# Side-chain changes in a nanobody against a HicB antitoxin

The nanobody covered a surface of strands and neighboring loops, part hydrophobic and part charged, on a type II toxin-antitoxin system HicB family antitoxin from Roseiconus nitratireducens. All structures were predicted, and every binding outcome was computed from them rather than measured.

Target sequence: MRRHVFQALLTPDEECGGYTICALHYPGVVSEGETLEEAKEGISEAFLAMLESRVAHGESMMYSDLPVVEQEENSRVIRIVVDG

Starting nanobody: EVQLVESGGGLVQPGGSLRLSCAASGRTFNIVLMAWFRQAPGQEREFVAGIIVNSPYVLYADSVRGRFTNSRDNSKNTLYLQMNSLRAEDTAVYYCAAAEDGEERSISKAEDYDYWGQGTLVTVSS

Backbone model:
């Protein structure tokens, strides 16, 4: 069992409820959920899938320079711990 | 130990522009958020704009969206706030703040920030 720790950006959807979540330093690792717990589970699963894909294909795990992206003021940075 | 030093404040006419700078020094490797807050006389301190360090994400209060641009020089520990189309309501002391990594950080909540500069005064007056 391998433990991974990463930061995620969590954004509540105040209109419809629920959350979107993305890994801060791993572009393309995103998820969503109706509850905070569901969003955390989703991003954990997406993170592990990304790791398996990058190891299998030899891809870099570093994010590249990306265009500036505006985010909602109600967003939060949270720490995610994943056992994989 | 992180020190933040703001500069660039001053007096400007409505419709004018100013650029604020916040230089960070010390043990900055653990900083994950940097932001600008402002406080006008008789009001509570409010979030203006923020960035998530080492990411493309920037955030703005609705009152400044489209007029202010927040940016950071990747080769320097300096946060910039370009303020355009300034209005009298933008008059305030502007504070730079920074937060270390933690279990959870709300980007717009001042109480989640660990380090603060002393502020720089922006006055918008005809």
């Amino acid at each position: 069992m391998r433990r991974h720790v990463f930061q995620a950006l969590l954004t509540p959807d105040e209109e419809c409820g629920g959350y979107t979540i993305c890994a801060l330093h791993y572009p393309g690792v995103v998820s969503e959920g109706e509850t905070l717990e569901e969003a955390k589970e989703g991003i954990s699963e997406a993170f592990l899938a990304m790791l398996e894909s990058r190891v299998a294909h030899g891809e870099s795990m570093m994010y590249s320079d990306l265009p500036v992206v505006e985010q909602e003021e109600n967003s939060r940075v949270i720490r995610i711990v994943v056992d994989g | 130990e992180v020190q933040l030093v703001e500069s660039g404040g001053g007096l400007v006419q409505p419709g004018g522009s100013l650029r604020l700078s916040c230089a960070a020094s010390g043990r900055t490797f653990n900083i994950v958020l940097m932001a600008w807050f402002r406080q006008a006389p008789g009001q509570e301190r409010e979030f203006v704009a923020g960035i998530i360090v080492n990411s493309p994400y920037v955030l703005y209060a609705d009152s400044v969206r489209g007029r202010f641009t927040n940016s950071r020089d990747n080769s320097k520990n300096t946060l910039y706030l370009q303020m355009n189309s300034l209005r009298a309501e933008d008059t305030a002391v502007y504070y730079c703040a920074a937060a270390e990594d933690g279990e959870e950080r709300s980007i717009s909540k001042a109480e989640d920030y660990d380090y603060w500069g002393q502020g720089t005064l922006v006055t918008v007056s005809s």

Numbering runs sequentially along each chain, without an antibody numbering scheme. Each trial changed the working design, the best nanobody so far, and was compared with it.

## 1. P56S/R105D

Computed binding fell sharply with P56S/R105D. In CDR2, P56 had rested against target L66 and V69 and paired backbones with V69, while R105 in CDR3 had paired with target V77. The variant could not be placed reliably. Polar replacements may have suited these hydrophobic neighbors poorly.

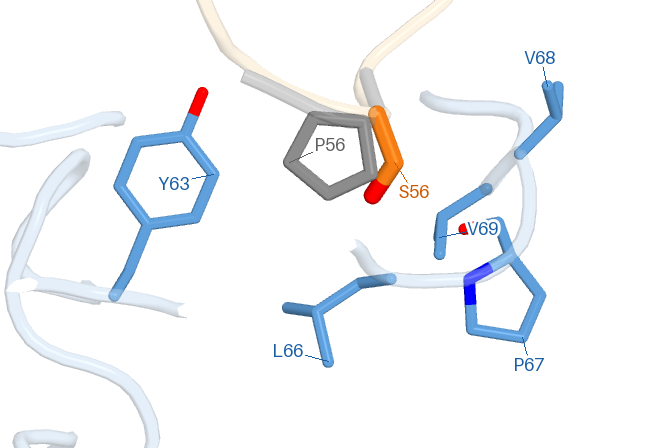
P56S, laid onto the earlier pose near target L66 and V69, with the old side chain gray, the new one orange and target residues blue. Each close-up shows one of several predicted models, with close polar atoms joined by dashes; only those that persist from model to model count as bonds in the text.

## 2. I52V/E103D

I52V/E103D lowered computed binding steeply. I52 in CDR2 had contacted target L9, L24 and V77, and E103 in CDR3 had formed a backbone hydrogen bond with target R79. Both changes shortened a side chain, but with no dependable model of the complex, the cause remained open.

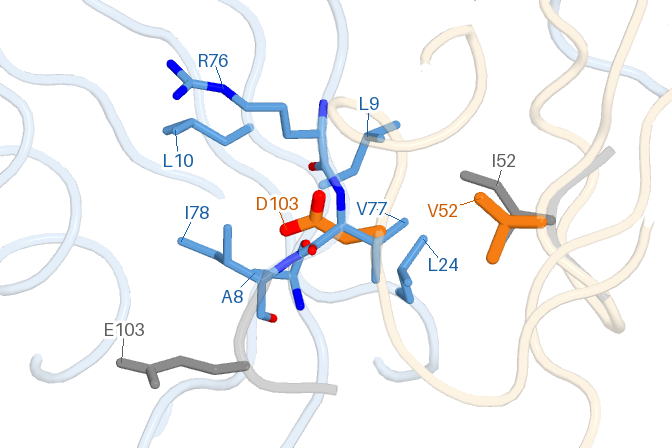
I52V/E103D, laid onto the earlier pose near target L9, L24 and V77.

## 3. D101L/E104Y

D101L/E104Y caused a large drop in computed binding, leaving the binding position uncertain. In CDR3, D101 had hydrogen-bonded to target Q7 and formed a salt bridge with R79, while E104 had bridged to target R76. Removing both negative charges probably left this arginine-bearing strand poorly matched.

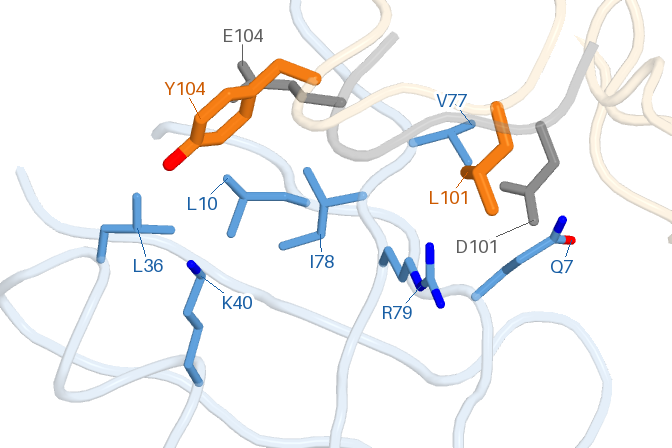
D101L/E104Y near target Q7, I78 and R79.

## 4. I52Y/S106P

With I52Y/S106P, computed binding went down, and no trustworthy pose emerged. Tyrosine may have crowded the patch of target L9, L24 and V77. S106 in CDR3 had only grazed target S75 and R76, but proline could have distorted the backbone pairing on either side of it.

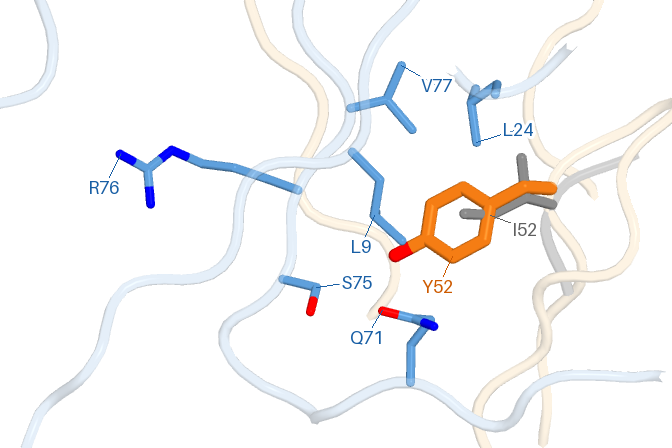
I52Y near target L9, L24 and V77.

## 5. L33K/S55Y

L33K/S55Y sent computed binding far down. L33 in CDR1 had lain at the fringe of target V77, and S55 in CDR2 had brushed target L24 and Y63. These faint contacts did not explain the loss, and the variant's placement was unreliable. The starting nanobody remained the working design.

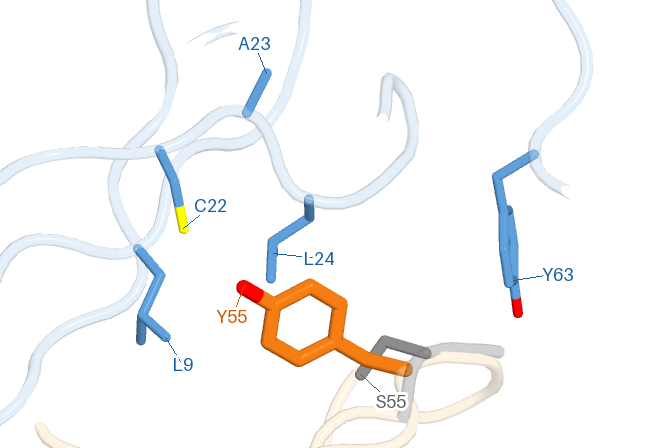
S55Y, laid onto the earlier pose near target L24 and Y63.

## 6. G102A/R105I

Computed binding rose sharply with G102A/R105I, and both changes were carried forward. In CDR3, A102 only skimmed target R79, as glycine had. I105 kept the backbone bond to target V77 and added side-chain packing against it. A branched hydrophobic residue plausibly suited both the strand pairing and the valine, although alanine may also have helped by stiffening the loop.

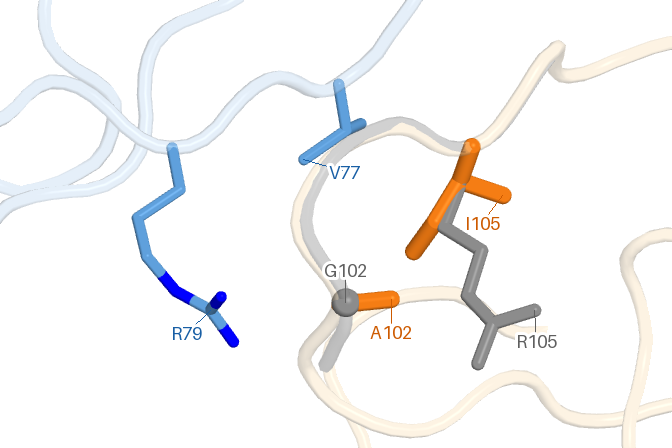
G102A/R105I beside target V77 and R79.

## 7. Y57I/I107V

Y57I/I107V raised computed binding and entered the working design. In CDR2, I57 retained target L24 and Q71 but gave up tyrosine's contacts with L9, C22 and V69. In CDR3, V107 kept its backbone bond to target S75 but lost V77. Binder I52 also left target L9.

New hydrogen bonds joined binder S55 to the target L24 backbone and the binder D62 backbone to target E73. The smaller side chains may have let the nanobody settle differently.

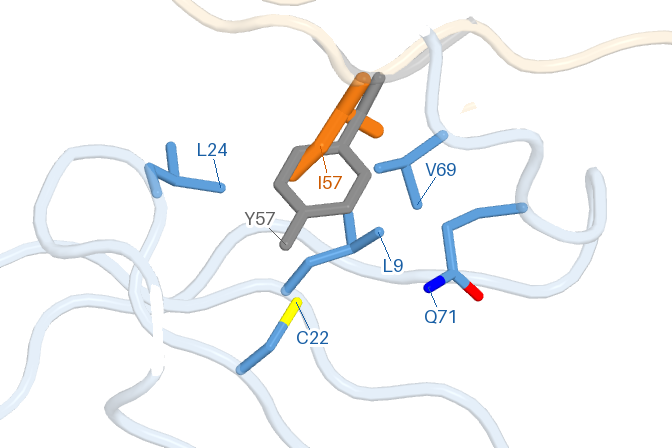
Y57I among target L9, C22, L24, V69 and Q71.

## 8. V32I/S106R

Computed binding went up with V32I/S106R, and the pair was kept. V32 in CDR1 had contacted target Q7, whereas the longer isoleucine also reached L24 and H25. R106 lay against target R76, which serine had hardly reached. Added packing could explain the gain, despite the like charges of the arginines.

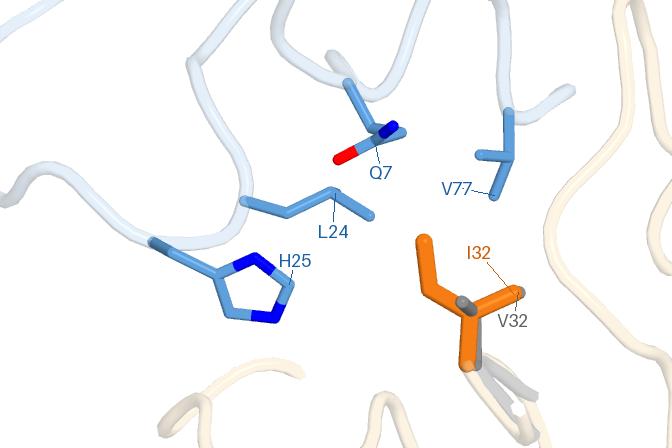
V32I beside target Q7, L24 and H25.

## 9. V107Y/S108T

V107Y/S108T cut computed binding heavily. Y107 made hydrogen bonds to the backbone of target E72 and E73, but lost valine's backbone pairing with S75. T108 largely withdrew from target E73, and binder F47, N54 and I57 lost contact with target E73, Y63 and Q71, respectively. The bulky ring may have displaced this end of CDR3.

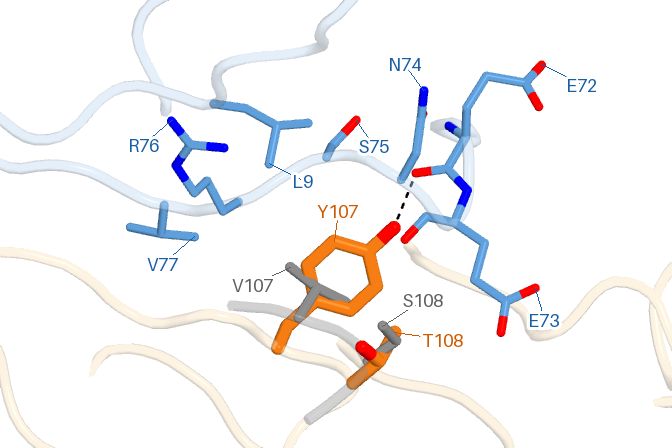
V107Y/S108T near target E72, E73, S75 and R76.

## 10. I32L/N54G

I32L/N54G left computed binding about level and was not adopted. L32 still met target Q7 and L24 but no longer H25. Glycine in CDR2 gave up most of N54's contact with target Y63, suggesting that these peripheral contacts contributed little.

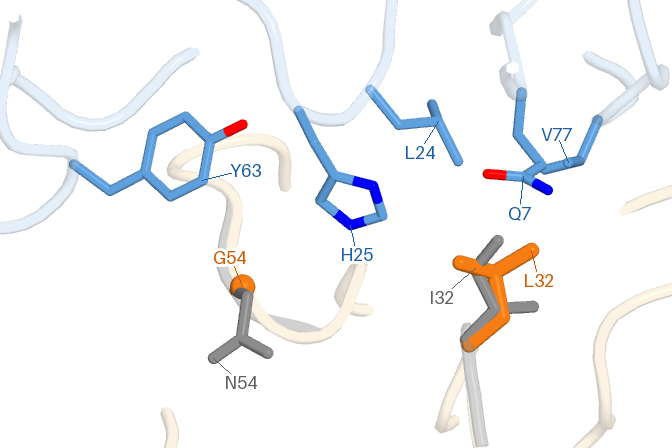
I32L/N54G near target Q7, L24, H25 and Y63.

## 11. L59A/I105A

A steep fall in computed binding followed L59A/I105A. L59 in CDR2 had contacted target L9 and Q71, which alanine could scarcely reach. A105 kept the backbone bond to target V77 but lost the packing. Binder I32 also shifted from target Q7, L24 and H25 to V77. Reduced hydrophobic coverage was a likely cause.

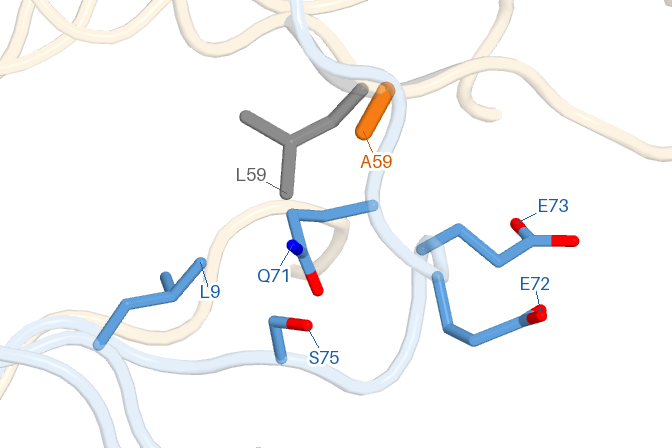
L59A near target L9 and Q71.

## 12. N54G/D101E

Computed binding held roughly steady with N54G/D101E, which was not carried forward. G54 again made little contact with target Y63. E101 lost aspartate's hydrogen bond to target Q7 but preserved the R79 salt bridge, suggesting that charge mattered more here than length.

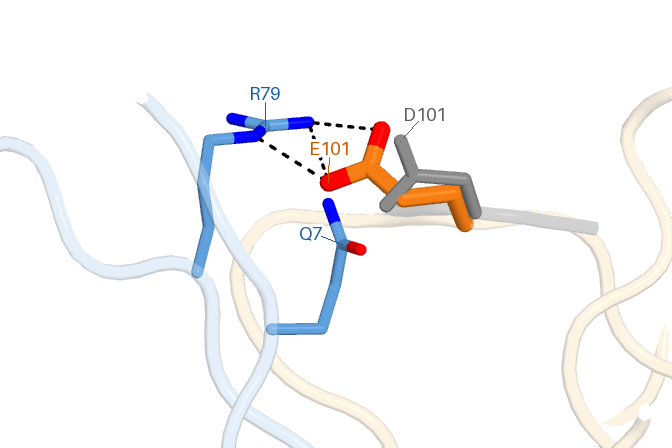
D101E beside target Q7 and R79.

## 13. R106I/S108G

R106I/S108G lowered computed binding and was dropped. I106 still lay against target R76, and G108 traded serine's packing against target E73 for a backbone bond. Binder Y60 gained a backbone bond to target Q71, while D62 lost its bond to E73. This mixed exchange offered no clear explanation.

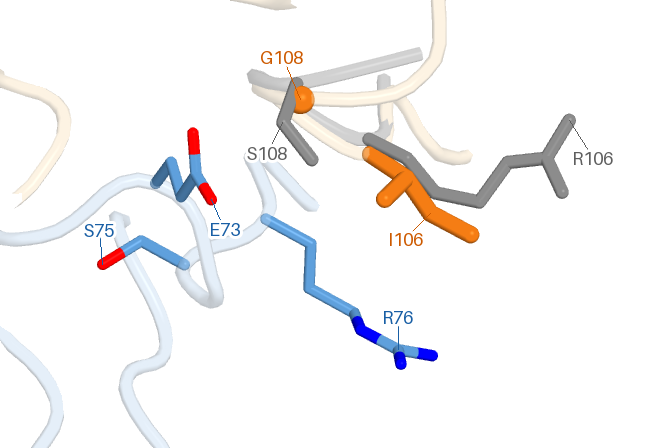
R106I/S108G near target E73, S75 and R76.

## 14. I57L/S108A

I57L/S108A made little difference to computed binding, so the working design stood. L57 added target L9, C22 and V69 to isoleucine's contacts, and A108 met target E73 as serine had. Broader contact brought no evident benefit.

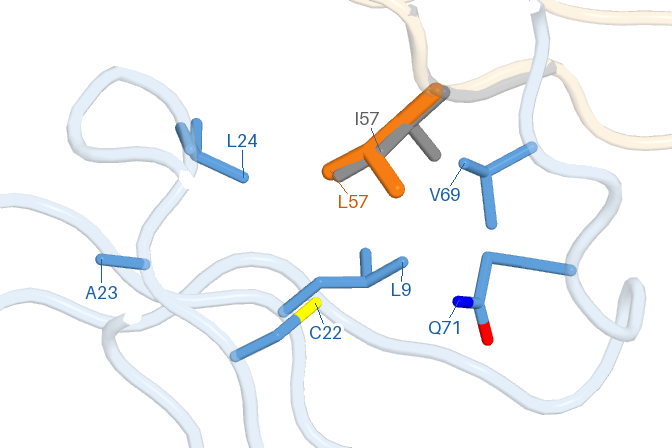
I57L among target L9, C22, L24, V69 and Q71.

## 15. S55T/I105Q

Computed binding declined with S55T/I105Q, and neither change was kept. T55 touched target L24 but lost serine's hydrogen bond to its backbone. Q105 retained the backbone pairing with target V77 without isoleucine's packing. Binder I32 also lost target Q7, L24 and H25. Any of these losses could have contributed.

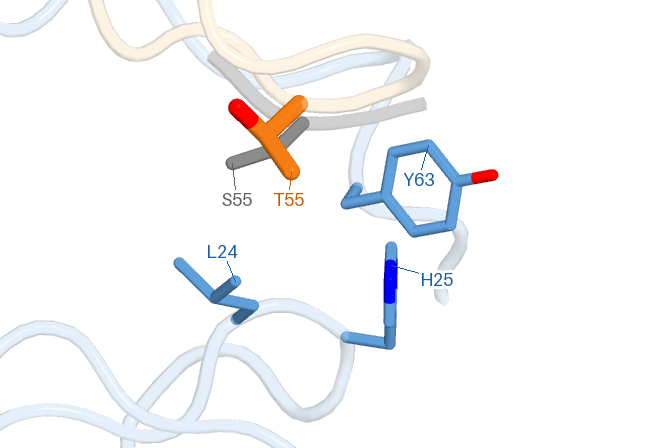
S55T near target L24, H25 and Y63.

## 16. S55D/E104G

S55D/E104G brought computed binding down and was discarded. D55 hydrogen-bonded to the backbone of target H25 instead of L24, and neighboring CDR2 residues lost packing. G104 gained a backbone bond to target V77 but gave up I78 and the R76 salt bridge. Binder R106 now sat close to target R76, where repulsion may have gone uncompensated.

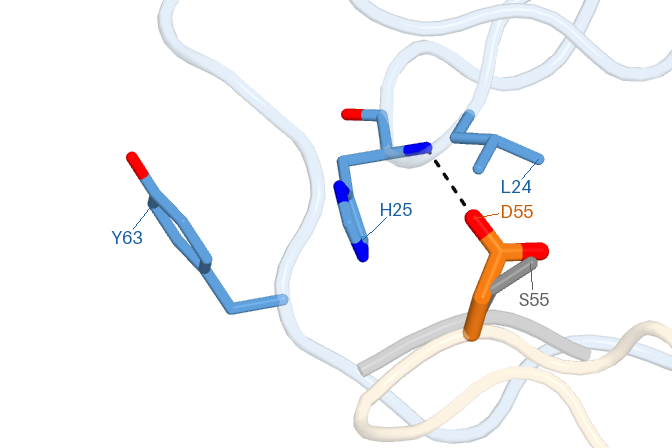
S55D near target L24, H25 and Y63.

## What the target wants from a binder

The best design came from trial 8 and carried V32I/Y57I/G102A/R105I/S106R/I107V. Its computed binding was far above the start, and its interface was predicted with confidence.

Final nanobody: EVQLVESGGGLVQPGGSLRLSCAASGRTFNIILMAWFRQAPGQEREFVAGIIVNSPIVLYADSVRGRFTNSRDNSKNTLYLQMNSLRAEDTAVYYCAAAEDAEEIRVSKAEDYDYWGQGTLVTVSS

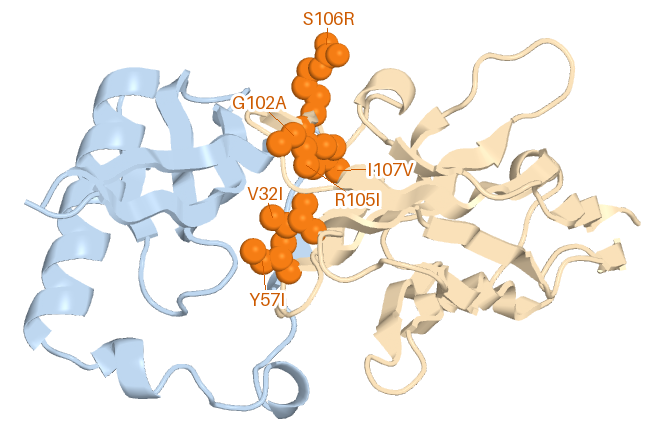
The final complex, with the target pale blue, the binder pale orange and side chains that differ from the start as orange spheres.

Changes came in pairs, so individual preferences remain inferences. The predictions favored backbone pairing along two target segments: binder P56 and V58 with target V69 and Q71, and binder E103, I105 and V107 with target R79, V77 and S75.

Around this pairing, they favored medium-sized aliphatic side chains: isoleucine at binder 105 against target V77, leucine at 59 against L9, and isoleucine at 52 with isoleucine or leucine at 32 and 57 around L24. Acids at binder 101 and 104 matched target R79 and R76, and framework R65 matched target E70 and E72. A small serine suited binder 55, while 54 tolerated glycine.

The predictions argued against tyrosine at binder 52, 55 or 107, polar or very small residues at 105, trimming L59, and removing the acids that face the target's arginines.